Client: The target is a DUF4176 domain-containing protein from Streptococcus: MSETLLPMGTVVKLKDQTELIIIGRGSLVEQNQELVYFEYTSVLVPTGYQQADQLYFFNNSDIREVVFMGYKNDAEIEFESNFYQLVKKAGFKKGVTEL

The starting nanobody, numbered sequentially along its chain, is: QVQLVESGGGLVQAGGSLRLSCAASGRTDWIYAIGWFRQAPGKEREIVGAIYWGSGNTYYADSVRGRVTISRDYAQNTVYLQMNSLKPEDTAVYYCAAVDLLLQGNISYERVYLYWGQGTQVTVSS

Here is the predicted structure of the unmutated complex.
């Protein structure tokens, strides 16, 4: 479903073949002088996180393939169940990935 | 789902000091950061500084650097703004605000703060 949030640690390939591991969800980013949200914050596989300029932001619509599904516990389920309601209430537009 | 209440405002002489408190309640486990903002009459609201909830790392705006300290009391879910060497231009309504852990961003941007207190007045007389 388009409003399903993938869990932490999920590995995806994007439509441009970039391979990323999800390390965060729900990021507000300035794009074209507007504050927009992205569903996922990630880093390259296998390089990982060394510093902030290595972060990649993307959305469900950018995903070509889920390579590995991350772990879900009760806290992860609670995060997923609240995220889209919060975003809708806050009124931010979804960002567009420049692929 | 986070409630914030400021306290500690009042009248203070120039050169004096004041400590403001921001008490957080409700879903405090989902706080990413607490920020302090102020709005002088006829001016836009501006950030004073912020504290990351988890790490305790702080950010301060240039306009107050060296004169303010933000700290957290972990036991009481309370954040403090200590202001020293107060000037008449520090007169404003001071607000605390929270960034939700579910939707994070650059804590210097006012728009990333989703929960706001009612404000407390600080008046600095000459």
């Amino acid at each position: 479903m388009s409003e399903t949030l993938l869990p932490m640690g999920t590995v995806v390939k994007l439509k441009d073949q970039t391979e990323l591991i999800i390390i965060g969800r729900g990021s507000l980013v300035e794009q074209n002088q507007e504050l927009v949200y992205f569903e996922y914050t990630s880093v390259l596989v296998p390089t990982g996180y060394q510093q902030a300029d290595q972060l990649y932001f993307f959305n469900n619509s950018d995903i070509r393939e889920v390579v590995f599904m991350g772990y879900k516990n009760d806290a992860e389920i609670e995060f997923e169940s609240n995220f889209y309601q919060l975003v809708k209430k806050a009124g931010f537009k979804k960002g567009v990935t420049e692929l | 789902q986070v409630q914030l209440v400021e306290s500690g405002g009042g009248l203070v002489q120039a050169g004096g000091s004041l400590r403001l408190s921001c008490a957080a309640s409700g879903r405090t486990d989902w706080i990413y950061a607490i920020g302090w903002f102020r709005q002088a009459p006829g001016k836009e609201r501006e950030i004073v500084g912020a504290i990351y909830w988890g790490s305790g790392n702080t950010y301060y705006a240039d306009s107050v650097r060296g004169r303010v300290t933000i700290s957290r009391d972990y036991a009481q879910n309370t954040v403090y703004l200590q202001m020293n060497s107060l000037k008449p231009e520090d007169t404003a309504v001071y607000y605390c605000a929270a960034v939700d852990l579910l939707l994070q961003g650059n804590i210097s941007y006012e728009r990333v703060y989703l929960y706001w207190g009612q404000g407390t007045q600080v008046t600095v007389s000459s």

Consultant: All structures and outcomes here come from computational predictions of the interface, not from measurements.

Client: What verdict would you give the nanobody mutations R27K and L114N?

Consultant: Very unfavourable; predicted binding drops sharply. In the parent, meaning the best design so far, CDR3's L114 rests against target L86 and A90, while CDR1's R27 has no stable contact. The variant cannot be placed reliably, perhaps because polar asparagine suits that hydrophobic patch poorly.

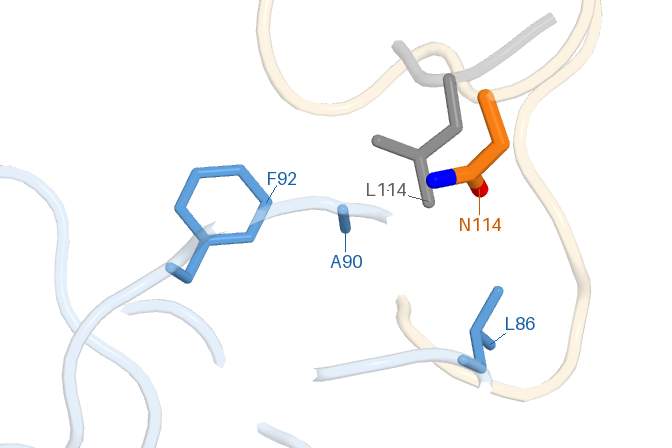
L114N near target L86, A90 and F92, with the old side chain gray, the new one orange and target residues blue. In every panel, a dashed line is a polar contact in that particular model; the discussion ignores those that don't recur across predictions.

Client: Is L103K with L114V an improvement over the parent?

Consultant: No, it's a large predicted step backward, with no dependable binding mode. CDR3's L103 normally nestles among target G26, L28, V87 and F92, where burying a charge is probably costly.

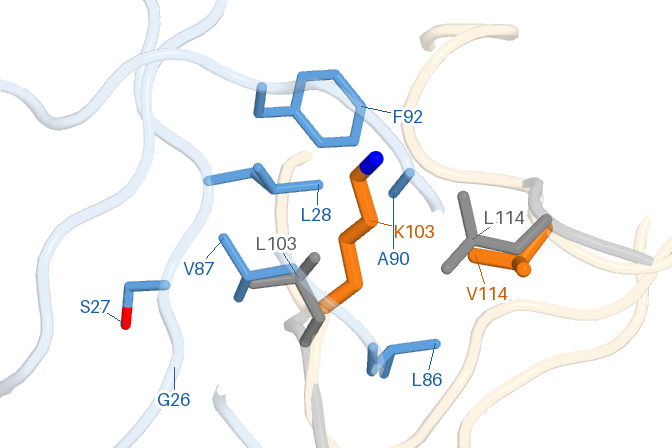
L103K and L114V overlaid on the parent's pose, near target L28, V87 and F92.

Client: Would L103K with V112H tighten or loosen the grip?

Consultant: Loosen it greatly, the predictions say. The parent's L103 and V112 both touch target L28. The variant has no clear placement, plausibly because both hydrophobic partners become polar.

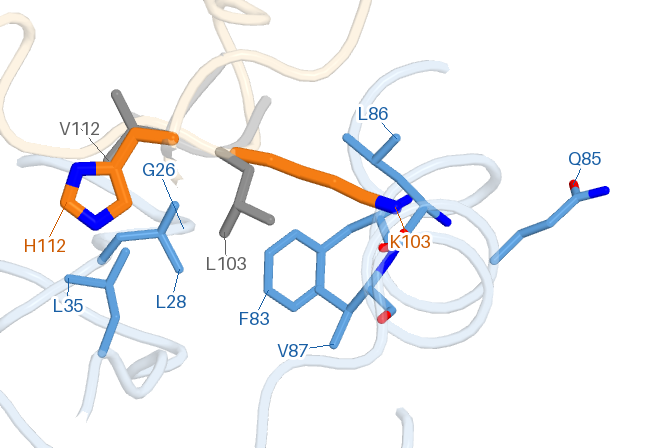
L103K and V112H overlaid on the parent's pose, near target L28, L35 and V87.

Client: What is your verdict on L101M with L114F?

Consultant: Unfavourable; predicted binding goes down. CDR3 position 101 only grazes target F79 either way. F114 keeps target L86 and A90 and adds K89, so the contacts don't explain the loss.

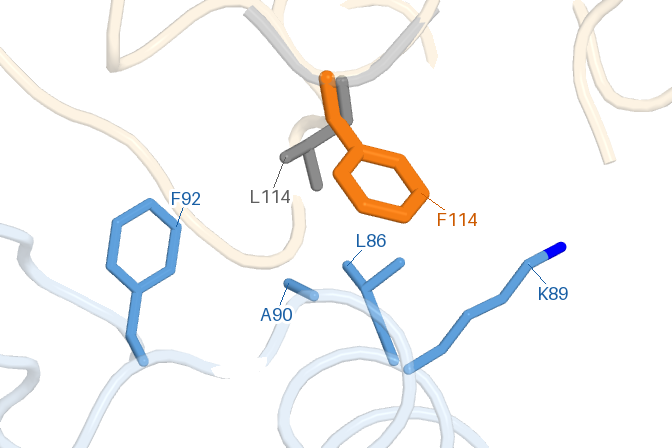
L114F beside target L86, K89 and A90.

Client: Does L101V with Q104K improve on the parent?

Consultant: Yes, a predicted improvement, and this becomes the parent. K104 keeps the backbone-to-backbone hydrogen bonds with target strand residues G26 and L28, and its side chain adds bonds to the backbone of R25 and G26. V101 lightly brushes target R25 and F79. Lysine's amine suits backbone carbonyls, which may explain the gain, though neither mutation is tested alone.

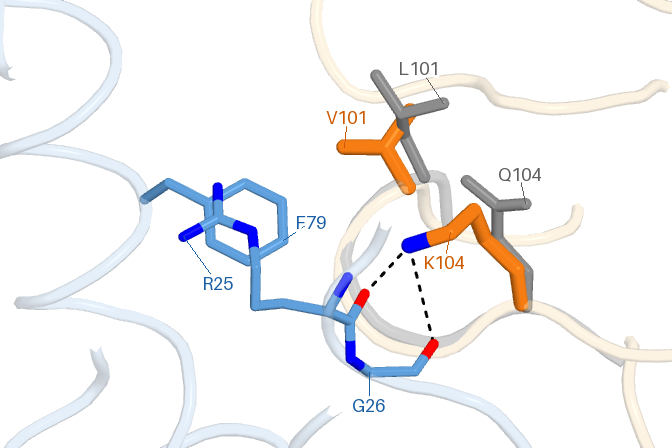
Q104K and L101V beside target R25, G26 and F79.

Client: Would Y109N with Y115D, both in CDR3, tighten or loosen the grip?

Consultant: Tighten it, as modelled, so both carry forward. Position 109 gives up a hydrogen bond to target E30 and just skims L35, while 115 loses a faint contact with target L86. These contacts don't account for the gain.

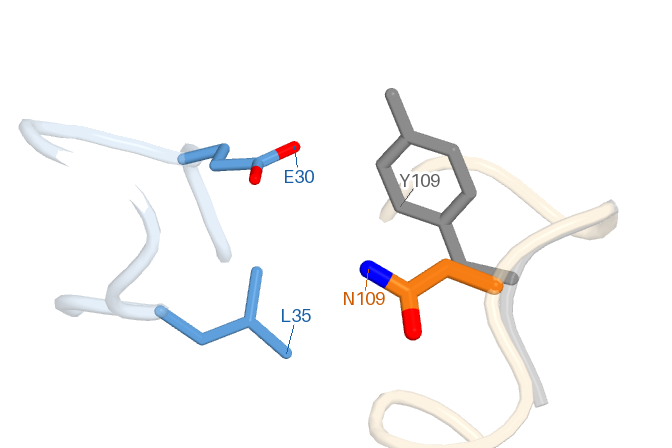
Y109N beside target E30 and L35.

Client: How do you judge L102Y with L103M?

Consultant: Unfavourable; computed binding falls. Y102 keeps target helix residues F79, N82 and L86, adding F83 and a hydrogen bond to N82. M103 trades target G26 for Y37. However, binder D100 and L114 both lose target L86, which may outweigh the additions.

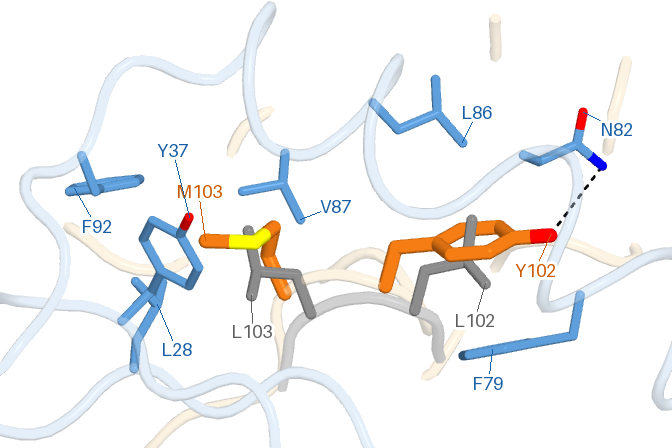
L103M and L102Y among target L28, Y37, F79 and N82.

Client: Is W30R with L102F an improvement?

Consultant: No, it's a predicted step backward. CDR1's W30 lies against target E78 and N82, whereas arginine only grazes N82 and L86. F102 exchanges target L86 for E78, and binder K104 loses its side-chain hydrogen bonds. Either mutation could be responsible.

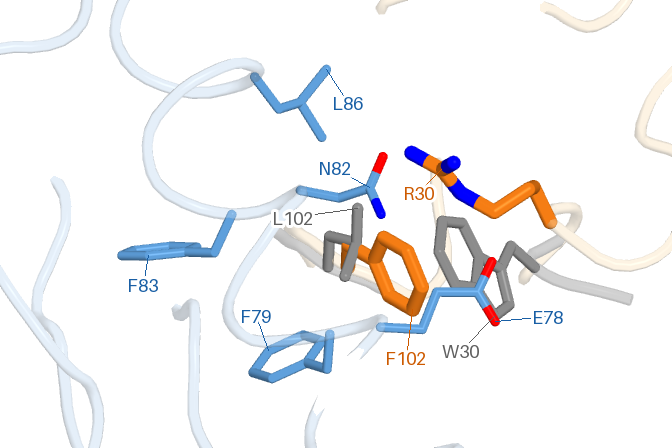
L102F and W30R beside target E78, F79, N82 and L86.

Client: Would L103S with L114V tighten or loosen the hold?

Consultant: Loosen it severely in the predictions, leaving no trustworthy pose. Together the parent's leucines cover target G26, L28, L86, V87, A90 and F92, and shorter side chains probably cannot fill that space.

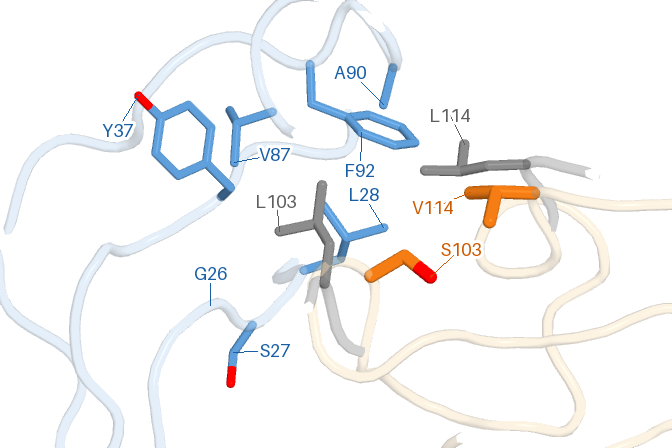
L103S and L114V near target L28, V87, A90 and F92.

Client: What verdict does K104F with L114A get?

Consultant: Strongly unfavourable; predicted binding plunges and the pose is uncertain. Phenylalanine cannot make lysine's side-chain bonds to target R25 and G26, and alanine offers little surface to target L86, A90 and F92. Both losses may matter.

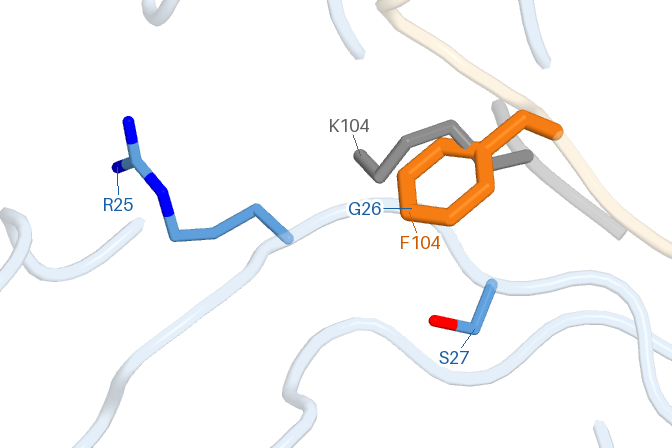
K104F beside target R25, G26 and S27.

Client: Does V101M with N109D beat the parent?

Consultant: No, it's predicted to be on par, so the parent stays. M101, like valine, hardly reaches target R25 and F79. Position 109 goes from skimming target L35 to placing a negative charge near E30. Binder R111 gains a salt bridge to target E30 and a hydrogen bond to Q33's backbone, possibly offsetting that repulsion.

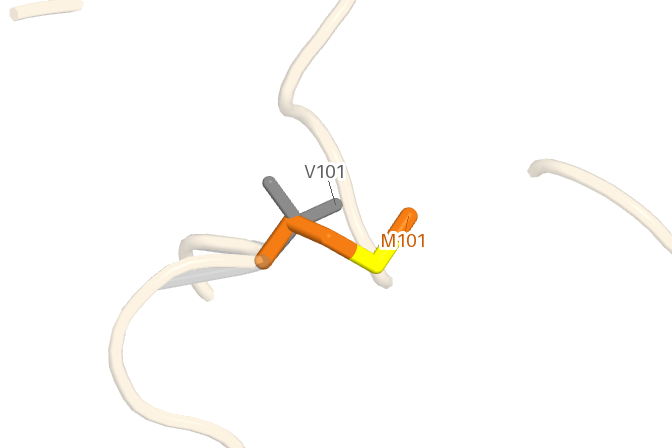
V101M, with no target residue close enough to draw.

Client: Would L102E with L103G tighten or loosen the grip?

Consultant: Loosen it drastically, as modelled, with no reliable placement. Glutamate brings charge to where L102 meets target F79, N82 and L86, and glycine removes the side chain reaching target L28, V87 and F92. Hydrophobic packing presumably suffers.

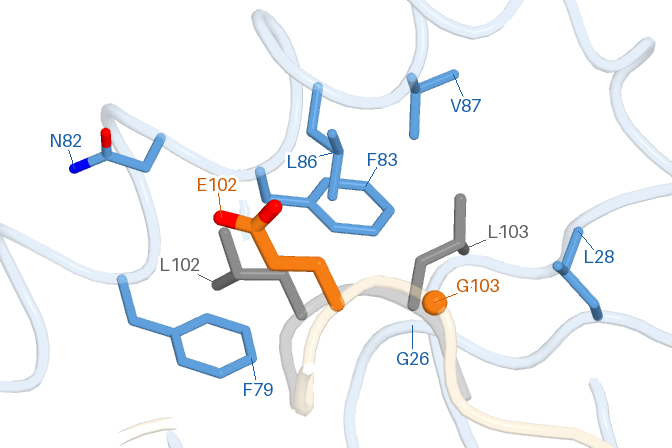
L102E and L103G overlaid on the parent's pose, near target L28, F79 and L86.

Client: How would you rate L103F with R111W?

Consultant: Very unfavourable; expected binding falls steeply. The parent's L103 fits among target L28, V87 and F92, and CDR3's R111 leans on target L35. The rings may be too bulky, but without a credible pose that remains a guess.

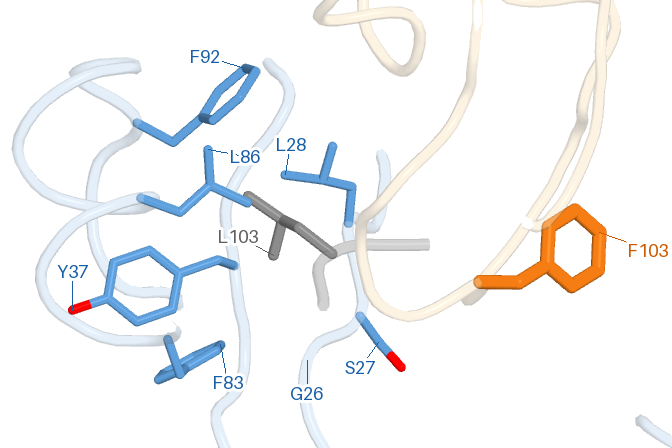
L103F overlaid on the parent's pose, near target L28, Y37 and F92.

Client: Is L102Q with N109L an improvement?

Consultant: No, it's a major predicted setback, and the pose is unresolved. The parent's N109 merely brushes target L35, while L102 sits against target F79, N82 and L86. Polarity at 102 is therefore the likelier cause, though unproven.

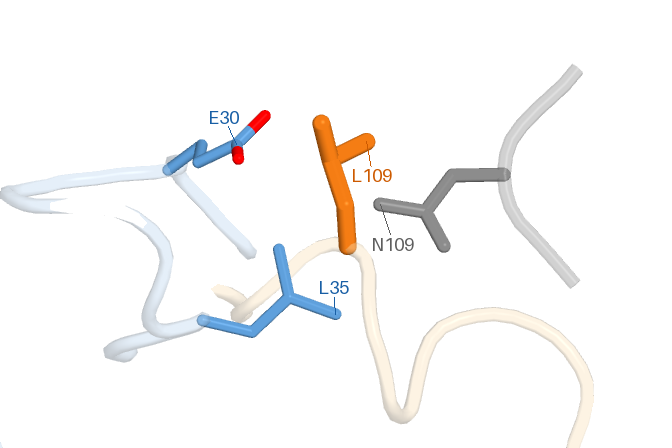
N109L overlaid on the parent's pose, near target E30 and L35.

Client: Would V112S with L114Y strengthen or weaken the hold?

Consultant: Weaken it greatly, by prediction, with no convincing complex. Serine probably covers target L28 less well than valine does, and tyrosine brings bulk and a hydroxyl to the nonpolar patch of target L86, A90 and F92.

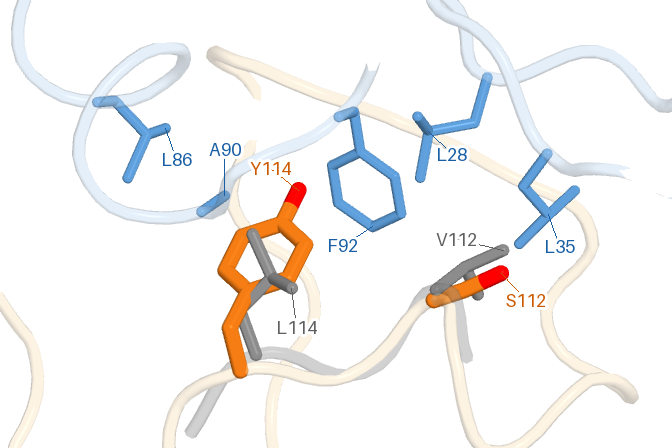
L114Y and V112S near target L28, L86, A90 and F92.

Client: What is the verdict on G105R with L114G?

Consultant: Highly unfavourable; computed binding drops a long way, and placement is unreliable. CDR3's G105 just grazes target L28, where arginine might crowd, while glycine at 114 removes the side chain covering target L86, A90 and F92.

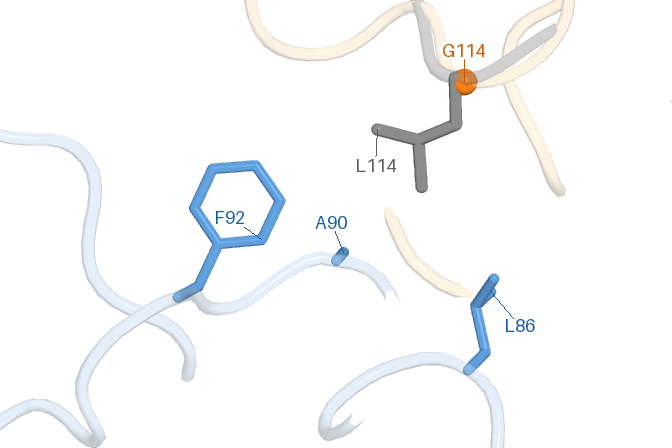
L114G overlaid on the parent's pose, near target L86, A90 and F92.

Client: Is the design with R111Y and L114F better than the parent?

Consultant: No, it's a predicted step backward. Y111 only skims target L35 and F92, where arginine rests properly on L35. F114 keeps target L86 and F92 but swaps A90 for L28. The rings may simply fit less well.

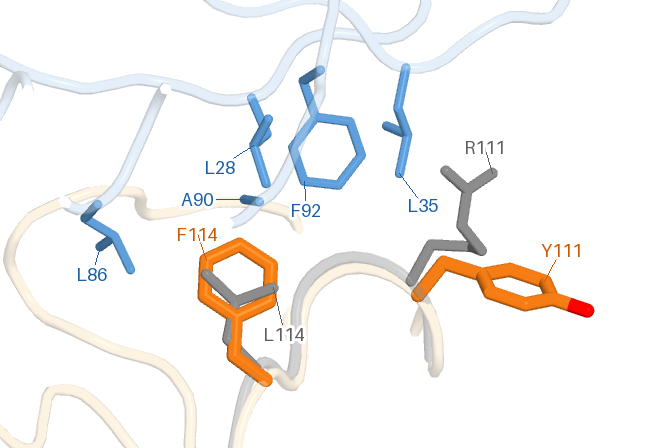
L114F and R111Y among target L28, L35, L86 and F92.

Client: Would G105Y with V112M tighten or loosen the grip?

Consultant: Loosen it sharply in the predictions, leaving the binding mode unclear. The parent's V112 presses on target L28 and G105 lightly touches it, so larger side chains may lack room.

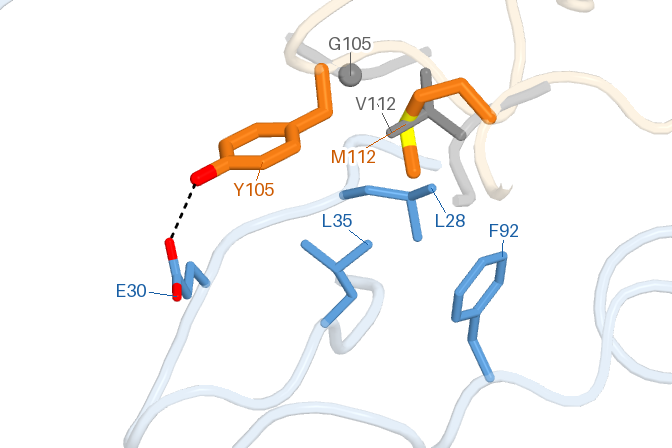
G105Y and V112M near target L28, E30 and L35.

Client: What verdict would you give L102F with D115Y?

Consultant: Favourable; predicted binding goes up, and both are kept. F102 retains target F79, N82 and L86 and adds F83, while 115 returns to tyrosine with no stable contact either way. Binder V101 now settles against target F79, and W30 shifts from target E78 to L86. Against that, binder D100 loses target L86, L103 loses target G26, and D29 nears the target's like-charged E78. Aromatic packing plausibly helps, but L102F fares worse alongside W30R, so any benefit seems to depend on context.

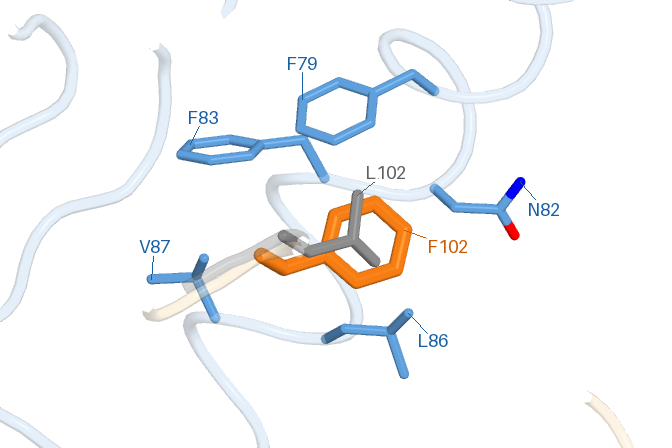
L102F beside target F79, N82, F83 and L86.

Client: Which design is best overall?

Consultant: That one, carrying L101V, L102F, Q104K and Y109N. It is predicted to bind far better than the start, with a confidently modelled interface: QVQLVESGGGLVQAGGSLRLSCAASGRTDWIYAIGWFRQAPGKEREIVGAIYWGSGNTYYADSVRGRVTISRDYAQNTVYLQMNSLKPEDTAVYYCAAVDVFLKGNISNERVYLYWGQGTQVTVSS

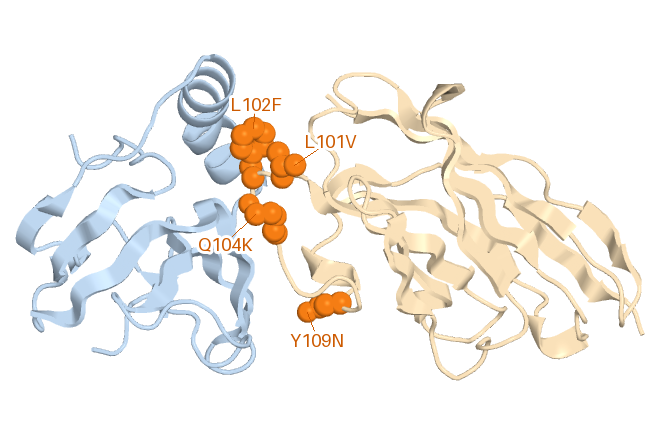
The final complex, with the target pale blue, the binder pale orange and side chains that differ from the start as orange spheres.

Client: What does this target want from a binder?

Consultant: The predictions favour a hydrophobic CDR3 spanning the target's helical and strand surfaces. That means phenylalanine or leucine at 102 against target F79 and L86, leucine at 103 among target L28, Y37, V87 and F92, valine at 112 on target L28, and leucine at 114 by target F92. They also favour lysine at 104 for hydrogen bonds to the strand's backbone. Around this core, binder W30 lies on the helix, R111 rests on target L35, and R27 forms a salt bridge with target E78. Positions 101, 109 and 115 appear more tolerant.

Because the mutations come in pairs, individual effects are inferred. Still, the predictions argue against charged or strongly polar residues at 102, against replacing L103, V112 or L114, even with larger hydrophobic side chains, and against adding bulk at 105 or rings at 111.